The target is a DUF4160 domain-containing protein from bacteria, and the sequence shown may be one domain of it: MPTVFREAGFRFHFYSNEGNEPPHVHITGKGGEMKVWIPEMSVEFSYRLSASEQRKIISLVKKNLDLLLEKWNEFTGKKD
The starting binder is a nanobody, numbered here sequentially along the chain: QVQLQESGGGLVQAGGSLRLSCAASGNGIVIIAMGWYRQAPGKEREFVASILQGGTPEYADSVKGRFTISRDNAKNTVYLQMNSLKPEDTAVYYCAVEALSLGSDDGPYIYWGQGTQVTVSS

Predicted complex (target, then binder):
Amino acid sequence: MPTVFREAGFRFHFYSNEGNEPPHVHITGKGGEMKVWIPEMSVEFSYRLSASEQRKIISLVKKNLDLLLEKWNEFTGKKD
Amino acid sequence: QVQLQESGGGLVQAGGSLRLSCAASGNGIVIIAMGWYRQAPGKEREFVASILQGGTPEYADSVKGRFTISRDNAKNTVYLQMNSLKPEDTAVYYCAVEALSLGSDDGPYIYWGQGTQVTVSS
Repeated sequence: MPTVFREAGFRFHFYSNEGNEPPHVHITGKGGEMKVWIPEMSVEFSYRLSASEQRKIISLVKKNLDLLLEKWNEFTGKKD
Repeated sequence: QVQLQESGGGLVQAGGSLRLSCAASGNGIVIIAMGWYRQAPGKEREFVASILQGGTPEYADSVKGRFTISRDNAKNTVYLQMNSLKPEDTAVYYCAVEALSLGSDDGPYIYWGQGTQVTVSS
């Protein structure tokens, strides 16, 4: 499961075997999890995260959007 | 540039119900939260309810248990079901949308609707 970065007690990562899903990032930490579609940044689900934590996560995904998309393409679309 | 379309409101007797809705649109934006504030004559605008994109609601103490906020993410529309209305709920209700621009590091910004009158008679 490749980690793209860690910040504020959260891990921003992909799961293996995402198949043909559109780009997205998983965020885990502090006993919760969130899945966010990128680049549109729509939330698929949020689990055991406070409103403050969700706002922080969304801000961090937006701030790192180019990196997340770049790493998604490397993870899913690279040959070799 | 967030465009807001508000609907609902009107006159209702105490104990009655109303449902407000607010649809947000815009290109290149991320909607973090949607909700309502209200302002009665001679008072400051006050928070009523909001809901995050992930579905987590927040309520002012004065409306807990009587108002329910919900969201249709596919339509970027938020709804406020107002039950057990009291004369004290009489106010102009403003839709508020917290959003970020995908093309900028600025924000988030709050975008306001033009407001809708809710009047609760005794």
Every structure and every effect on binding in this talk was computed, judged from how a structure prediction model scored the interface; nothing was measured.

## Round 1

Binder with Gln53Phe, Gly54Asp, Glu58Lys and Pro108Ile: a weaker hit than the starting design, by prediction. The start remained the current lead.

Three of these positions lie in CDR2. In the lead, the side chain of Gln53 hydrogen-bonded to the backbone of the target's Met41 and Val43, Gly54 grazed Val43, Ser46 and Gln54, and Glu58 packed against Ala51. Pro108, in CDR3, had no steady contact. The variant's interface was not modelled confidently, so its new contacts can't be read. One likely factor is that phenylalanine's side chain cannot hydrogen-bond as glutamine's did, but the four changes came together and none can be singled out.

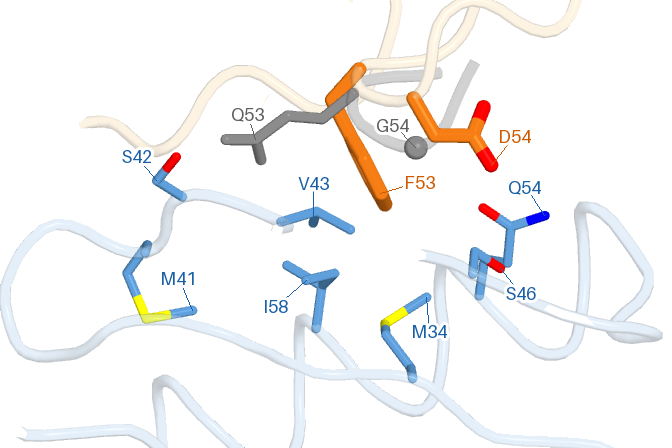
Close-up of Gln53Phe and Gly54Asp, old side chains in gray and new ones in orange, with target residues including Met41, Val43, Ser46 and Gln54 in blue. Only one of the repeated predictions is pictured each time, with dashes for its possible hydrogen bonds; only those that persist from model to model count as bonds in the text.

## Round 2

Val30Thr plus Asp105Val likely made the nanobody a looser binder than the current lead. Neither replacement was kept.

Val30, in CDR1, had packed on the target's Met41, a strand residue. Asp105, in CDR3, only brushed Lys62 on a helix. The model offered no trustworthy placement for the pair of new side chains. Threonine is more polar than valine, which may suit a neighbor like methionine less well. Still, the aspartate's negative charge near Lys62 went at the same time, so the blame can't be divided.

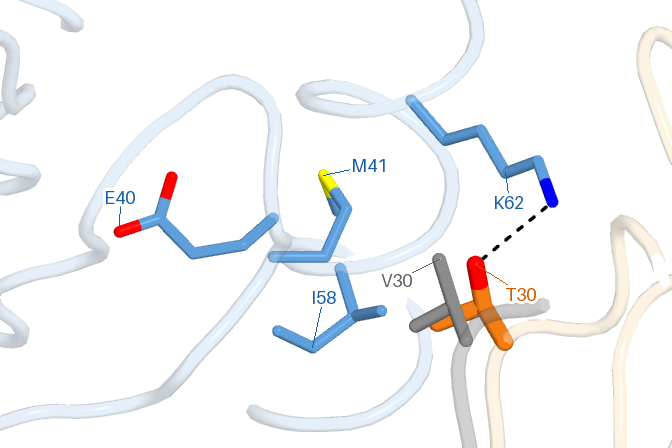
Close-up of Val30Thr, with the target's Glu40, Met41, Ile58 and Lys62.

## Round 3

Introducing Gly54Ala into the nanobody was predicted to increase its affinity for the target, and by a large margin. This replacement was carried forward, and the lead now had alanine at 54.

This was a single change in CDR2, so the effect belongs to it. Glycine had grazed the target's Val43, Ser46 and Gln54, and alanine grazed the same three. Elsewhere, the binder's Leu102 picked up packing on Lys62. The added methyl group may have offered a little more nonpolar surface without crowding the site, but contacts this similar don't account for so large a gain.

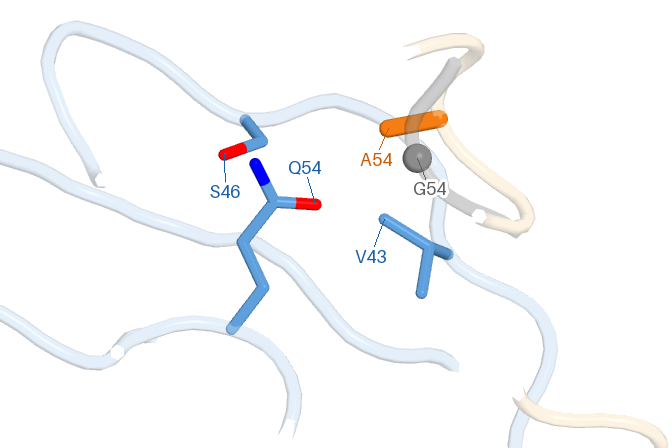
Close-up of Gly54Ala, with the target's Val43, Ser46 and Gln54.

## Round 4

With Gly103Asn installed, the nanobody was expected to prove an equivalent binder to the current lead. The lead stayed as it was.

Position 103 is in CDR3, and neither glycine nor asparagine had a steady contact with the target. The one recorded difference was elsewhere: the binder's Ile32 no longer packed on the target's Ile58. A side chain that doesn't meet the target would be expected to matter little, which fits the result, though the lost packing evidently didn't register as a penalty here.

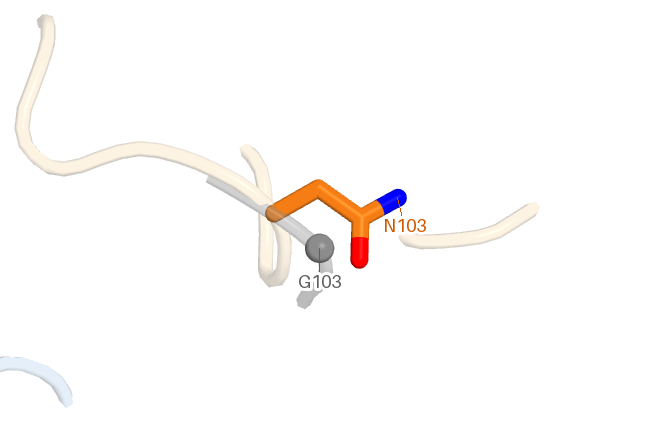
Close-up of Gly103Asn, with no target residue close enough to be drawn.

## Round 5

Binder with Ile32Val, Ala33Val, Pro57Thr and Pro108Leu: a stronger hit than the current lead, by prediction. All four replacements were carried forward together.

In CDR1, Val32 kept the packing on the target's Ile58 that Ile32 had made, while Val33 packed on Arg55, which Ala33 had only touched. In CDR3, Leu108 also packed on Arg55, where proline had made no steady contact. Thr57, in CDR2, stayed out of contact, and the binder's Leu52 lost its own packing on Arg55. The extra nonpolar surface at 33 and 108 may have helped, lying along the carbon chain of the arginine. That remains a shared result, not proof for either position.

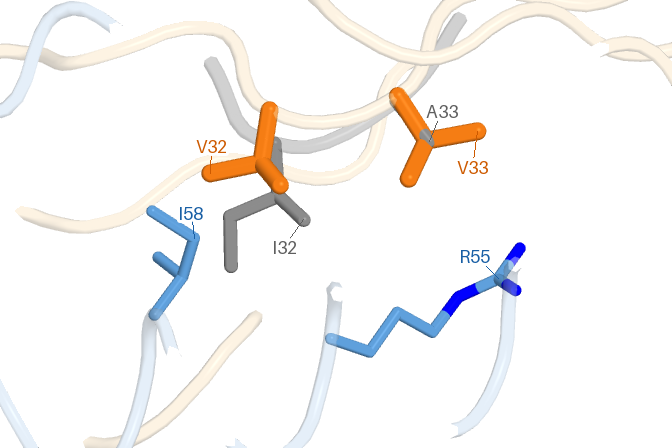
Close-up of Ile32Val and Ala33Val, with the target's Arg55 and Ile58.

## Round 6

Val32Ile, Glu58Tyr, Leu102Ile and Leu108Pro together likely made the nanobody a much looser binder than the current lead. None of them was kept.

Two of these, at 32 and 108, restored the starting residues. In the lead, Val32 packed on the target's Ile58, Leu108 packed on Arg55, and Leu102 brushed Pro39, Met41 and Lys62. Glu58 packed on Ala51 and formed a salt bridge with Arg55. The variant had no dependable modelled interface. Tyrosine carries no negative charge to pair with that arginine, which may be part of the loss, but only part of a four-way change.

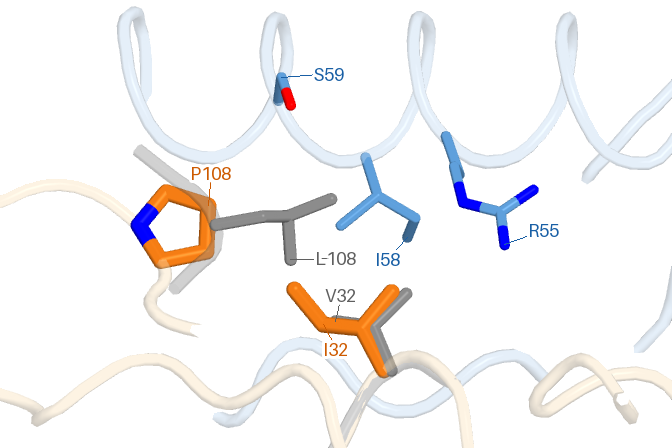
Close-up of Val32Ile and Leu108Pro, with the variant laid onto the earlier design's pose and the target's Arg55, Ile58 and Ser59 drawn.

## Round 7

Introducing Val32Leu into the nanobody was predicted to decrease its affinity for the target sharply. Val32 stayed in the lead.

Only one CDR1 side chain changed, and it was still nonpolar. Leu32 even kept its packing on the target's Ile58. The differences appeared around it: the binder's Val30 lost Met41, Ala54 lost Ser46, and the backbone of Ser101 lost its hydrogen bond to Lys62. Leu100 gained packing on Met41. Perhaps leucine's larger side chain didn't fit without disturbing its neighbors.

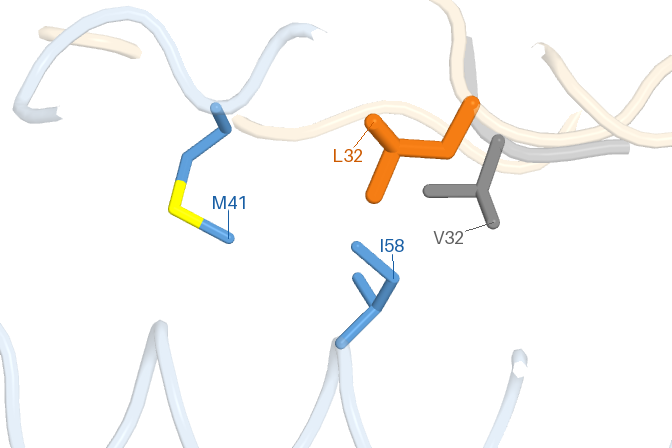
Close-up of Val32Leu, with the target's Met41 and Ile58.

## Round 8

With Leu102Gly and Asp105Glu installed, the nanobody was expected to prove an inferior binder. The current lead was unchanged.

Both positions are in CDR3. Leu102 had lightly touched the target's Pro39, Met41 and Lys62; Gly102 touched only Lys62. Asp105 had brushed Lys62 too, but Glu105 had no steady contact despite keeping the negative charge. The backbone hydrogen bond from Ser104 to Lys62 also disappeared, while Leu100 gained packing on Ile58. Glycine's lack of a side chain probably cost nonpolar contact, though the change at 105 can't be separated from it.

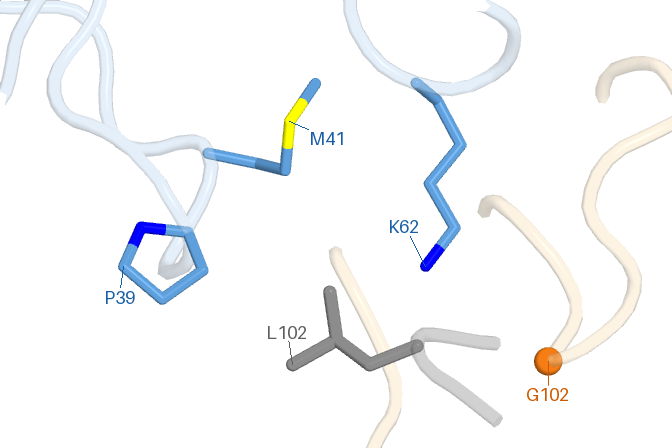
Close-up of Leu102Gly, with the target's Pro39, Met41 and Lys62.

## Round 9

Binder with Val32Tyr, Gln53Tyr, Ala54Gln and Glu98Tyr: a far weaker hit than the current lead, by prediction. All four were dropped.

The lead had useful contacts at every one of these positions. Val32 packed on the target's Ile58, and Ala54 on Ser46. The Gln53 side chain hydrogen-bonded to the backbone of Met41 and Val43. In CDR3, Glu98 held a salt bridge with Arg55. No reliable arrangement emerged for the variant. Tyrosine at 98 can't supply the charge for that salt bridge, a plausible contributor among four simultaneous changes.

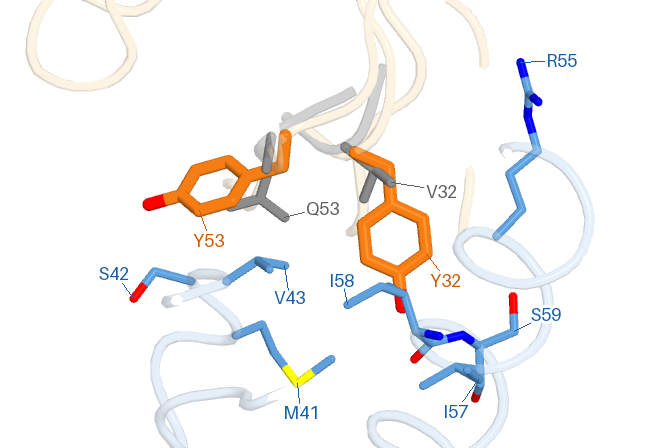
Close-up of Val32Tyr and Gln53Tyr, with the variant laid onto the earlier design's pose and target residues including Met41, Val43, Arg55 and Ile58 drawn.

## Round 10

Gly103Asn, this time on the newer lead, likely made the nanobody neither a tighter nor a looser binder. Glycine remained at 103.

This was the replacement from round 4, tested in a changed background. Once again neither residue had a steady contact with the target. The binder's Gln53 lost its hydrogen bond to the backbone of Val43, with no clear predicted cost. The simplest reading is that position 103 lies outside the working contact surface and tolerates a small polar side chain.

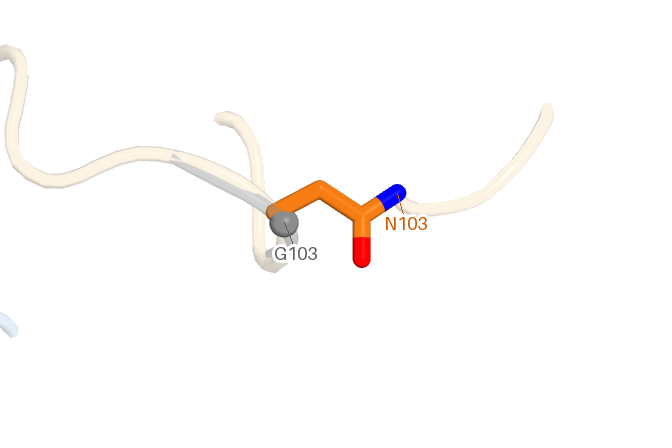
Close-up of Gly103Asn on the newer lead, with no target residue close enough to be drawn.

## Round 11

Introducing Leu52Met, Leu102Gln, Ser104Met and Leu108Ala into the nanobody was predicted to decrease its affinity for the target greatly. The lead carried on without them.

Leu52, in CDR2, had packed on the target's Ala51 and Gln54. In CDR3, Leu102 brushed Pro39, Met41 and Lys62, Leu108 packed on Arg55, and the backbone of Ser104 hydrogen-bonded to Lys62. The variant's contacts couldn't be modelled with confidence. Glutamine at 102 and the smaller alanine at 108 both offer less nonpolar surface than leucine, which may have hurt, but this round can't rank the four.

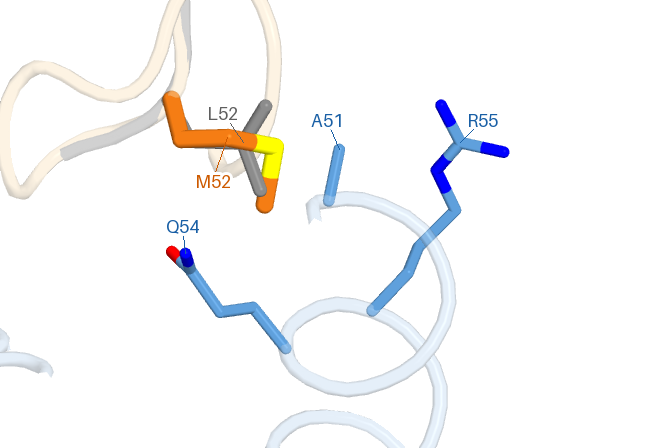
Close-up of Leu52Met, with the target's Ala51, Gln54 and Arg55.

## Round 12

With Leu108Tyr installed, the nanobody was expected to prove an inferior binder to the current lead. Leu108 was retained.

This CDR3 change was made alone. Leucine had packed on the target's Arg55, whereas tyrosine barely reached it. The backbone hydrogen bonds to Lys62 also moved: those from Ser101 and Ser104 were lost, and new ones came from Gly103 and Asp105. The count of such bonds was even, so the weaker contact with Arg55 is the clearer loss. Tyrosine's bulk may have fitted poorly where leucine had packed.

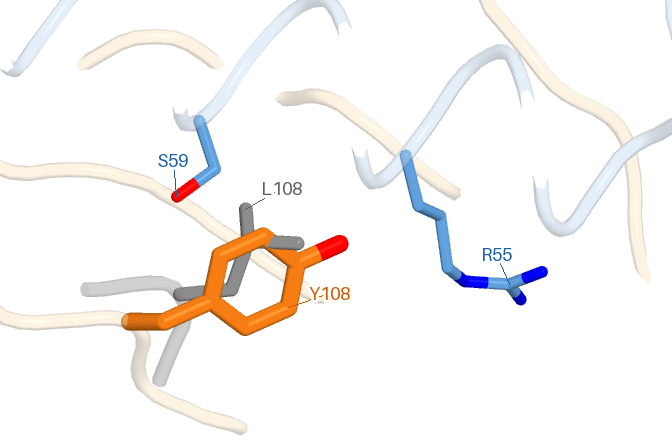
Close-up of Leu108Tyr, with the target's Arg55 and Ser59.

## Round 13

Binder with Leu100Arg: a far weaker hit than the current lead, by prediction. The leucine stayed.

Leu100, in CDR3, had packed on the target's Lys62, its nonpolar side chain lying against the lysine. Arginine brought a positive charge to a place already occupied by one. Repulsion between the two is a reasonable explanation, although the variant's modelled interface was too uncertain to show where the arginine went. Since nothing else changed, the predicted loss can be assigned to this replacement.

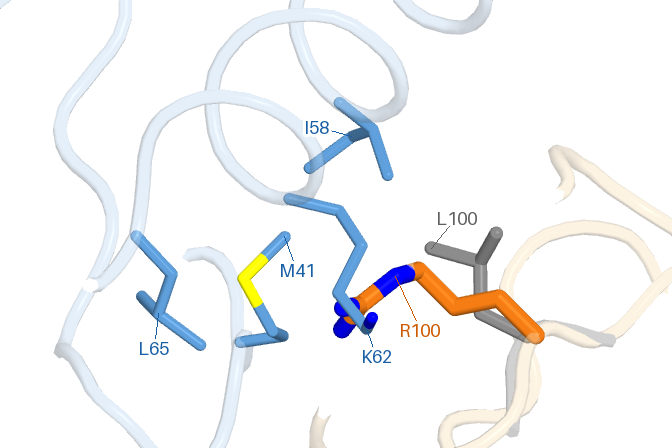
Close-up of Leu100Arg, with the variant laid onto the earlier design's pose and the target's Met41, Ile58, Lys62 and Leu65 drawn.

## Round 14

Val33Gly plus Gln53Phe likely made the nanobody a much looser binder than the current lead. Both were set aside.

In CDR1, Val33 had packed on the target's Arg55. In CDR2, the Gln53 side chain hydrogen-bonded to the backbone of Met41 and Val43 and packed on Val43. The model didn't settle on a credible interface for the variant. Glycine has no side chain to pack, and phenylalanine's can't hydrogen-bond, so both contacts were probably compromised. How much each one cost remains unknown.

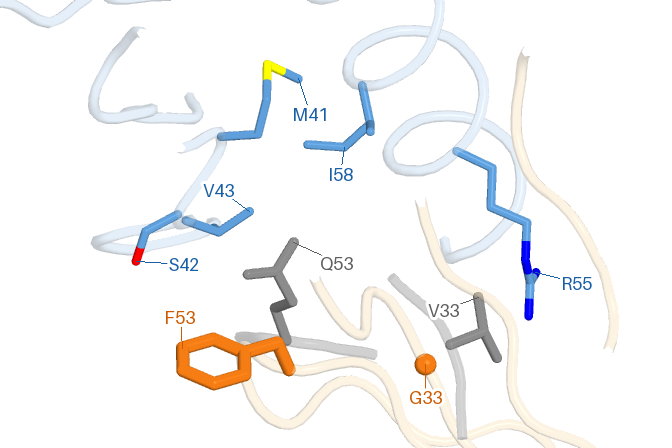
Close-up of Val33Gly and Gln53Phe, with target residues including Met41, Val43, Arg55 and Ile58.

## Round 15

Introducing Ser101Asn and Tyr109Gln into the nanobody was predicted to increase its affinity for the target. Both replacements joined the lead.

They sit in CDR3, and the contacts don't explain the gain. The backbone of Ser101 had hydrogen-bonded to the target's Lys62; Asn101 only grazed that lysine. At 109, neither tyrosine nor glutamine had a steady contact. On a simple tally of contacts the variant looked slightly poorer, yet it was ranked better. The benefit belongs to the pair, with its source unresolved.

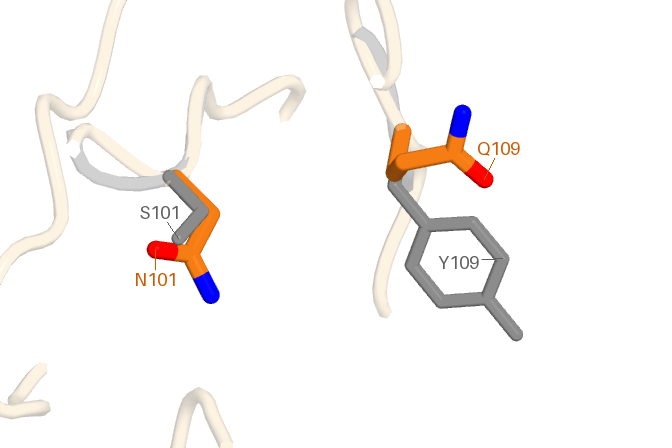
Close-up of Ser101Asn and Tyr109Gln, with no target residue close enough to be drawn.

## Round 16

With Ala54Gly, Glu58Tyr, Glu98Ala and Asp105Leu installed, the nanobody was expected to prove a far inferior binder. The lead stood.

Glu58 in CDR2 and Glu98 in CDR3 had each formed a salt bridge with the target's Arg55. Ala54 packed on Ser46, and Asp105 brushed Lys62. The variant gave no interface firm enough to interpret. Removing both acidic partners of Arg55 would plausibly weaken binding, since neither tyrosine nor alanine carries a compensating charge. The other two changes may also have contributed.

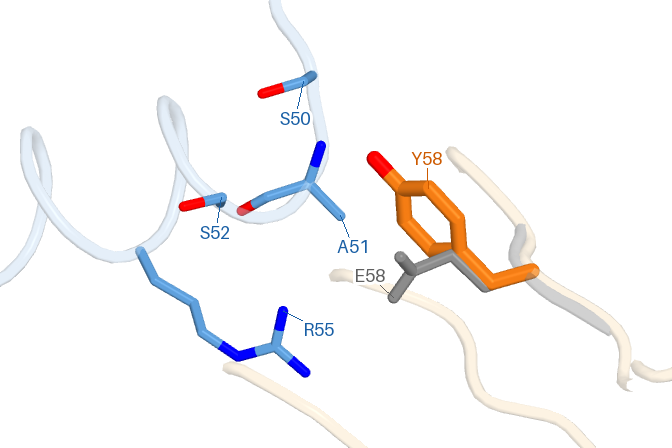
Close-up of Glu58Tyr, with the variant laid onto the earlier design's pose and the target's Ser50, Ala51, Ser52 and Arg55 drawn.

## Round 17

Binder with Gly28Ser, Val33Ala, Ala54Gly and Asn101Ser: a far weaker hit than the current lead, by prediction. Nothing was carried forward.

Three of these changes restored starting residues. Ala33 merely touched the target's Arg55, where Val33 had packed, and Gly54 touched Val43 instead of packing on Ser46. Ser101 recovered its backbone hydrogen bond to Lys62, while residue 28 stayed out of contact. Gln53 gained Ser42 and Leu100 gained Ile58, but Val32 lost Ile58, Thr56 lost Ala51, and Leu102 lost Lys62. The smaller side chains at 33 and 54 may have left the interface less well packed.

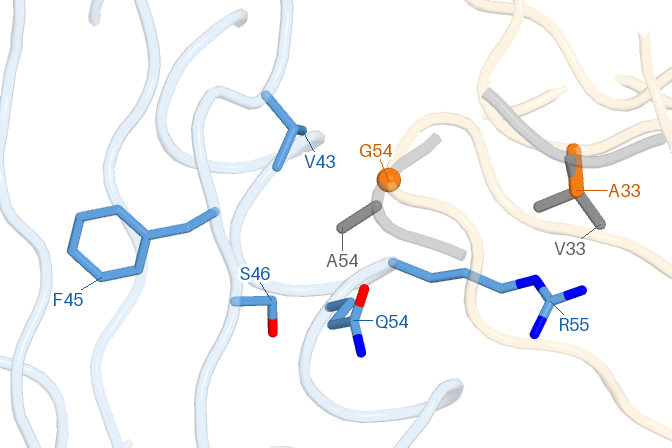
Close-up of Val33Ala and Ala54Gly, with the target's Val43, Phe45, Ser46, Gln54 and Arg55.

## Round 18

Gly103Asn plus Asp106Glu likely made the nanobody neither a tighter nor a looser binder than the current lead. The lead was left alone.

Both positions are in CDR3, and none of the old or new residues made steady contact with the target. Glutamate also preserved aspartate's negative charge. With no contact altered, an even result is unsurprising. It agrees with the two earlier tests of Asn103 and suggests that this small charge-preserving change at 106 is tolerated beside it.

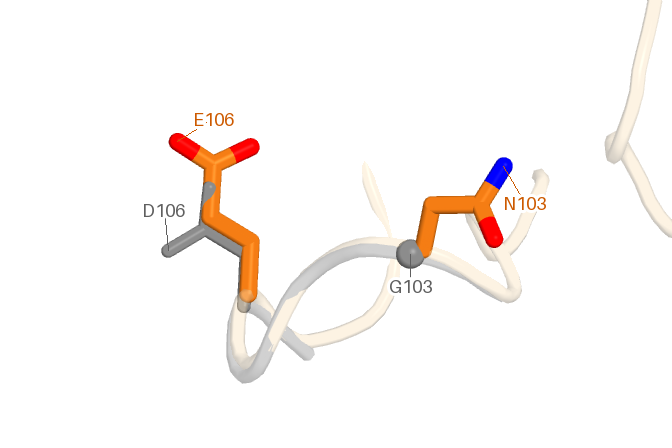
Close-up of Gly103Asn and Asp106Glu, with no target residue close enough to be drawn.

## Round 19

Introducing Val30Pro, Thr56Ser, Leu100Phe and Asn101Gly into the nanobody was predicted to decrease its affinity for the target. The current lead was kept.

Some contacts actually grew. Pro30 packed on the target's Glu40, Met41 and Ser42, and Phe100 on Ile58, Ser59 and Lys62. Ser56 kept the hydrogen bond to Gln54 but lost packing on Ala51, and Gly101 lost its touch on Lys62. Elsewhere, Gln53 lost its bond to the Met41 backbone, Glu58 its salt bridge with Arg55, and Leu102 its packing on Lys62. Those lost polar and charged contacts may have outweighed the added packing.

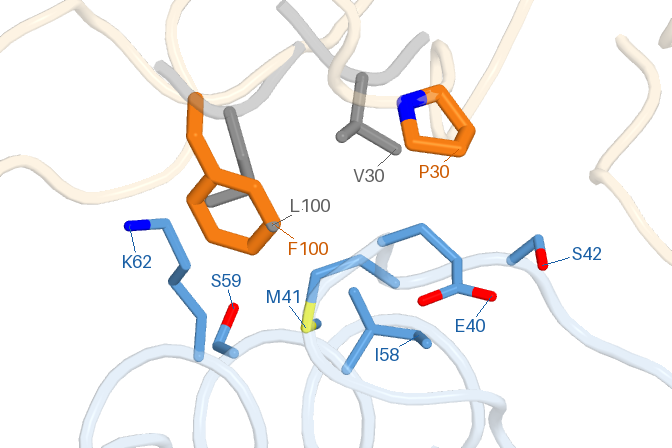
Close-up of Val30Pro and Leu100Phe, with the target's Glu40, Met41, Ser42, Ile58, Ser59 and Lys62.

## The overall best

The best design was the lead from round 15, predicted to bind far more strongly than the start. It carried Ile32Val, Ala33Val, Gly54Ala, Pro57Thr, Ser101Asn, Pro108Leu and Tyr109Gln: QVQLQESGGGLVQAGGSLRLSCAASGNGIVIVVMGWYRQAPGKEREFVASILQAGTTEYADSVKGRFTISRDNAKNTVYLQMNSLKPEDTAVYYCAVEALNLGSDDGLQIYWGQGTQVTVSS

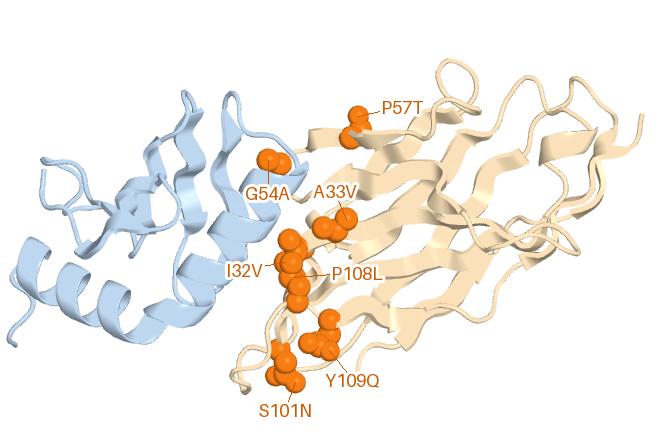
The whole final complex, with the target in pale blue, the binder in pale orange, and the side chains that differ from the start as orange spheres.

## What this target wants from a binder

The predictions favor acidic side chains facing the target's Arg55. Glu58 and Glu98 both filled that role, and every design that replaced either one fared worse, though always alongside other changes.

Around those charges, they favor compact nonpolar side chains. Val32 met Ile58, and Leu32 alone was much worse. Val33 and Leu108 packed on Arg55; Tyr108 alone was worse, while the evidence for Val33 comes from combinations. Leu100 suited Lys62, where arginine alone was strongly disfavored. Val30, Leu52 and Leu102 are also worth keeping, with less certainty because their replacements were never tested alone.

At 53, glutamine's side chain reached the target's backbone, and designs with phenylalanine or tyrosine there did worse in combination. At 54, alanine clearly beat glycine when tested alone; aspartate and glutamine appeared only in poorer combinations. Thr56 offered both packing and a hydrogen bond, but its own value wasn't isolated.

Away from the main contacts, Asn103 was neutral. Asn101 and Gln109 helped as a pair for reasons the contacts don't reveal. The predictions advise against adding positive charge beside Lys62, giving up the acids near Arg55, or forcing larger side chains into positions 32 and 108. They also warn that more packing in one place doesn't guarantee a better predicted binder if contacts elsewhere are lost.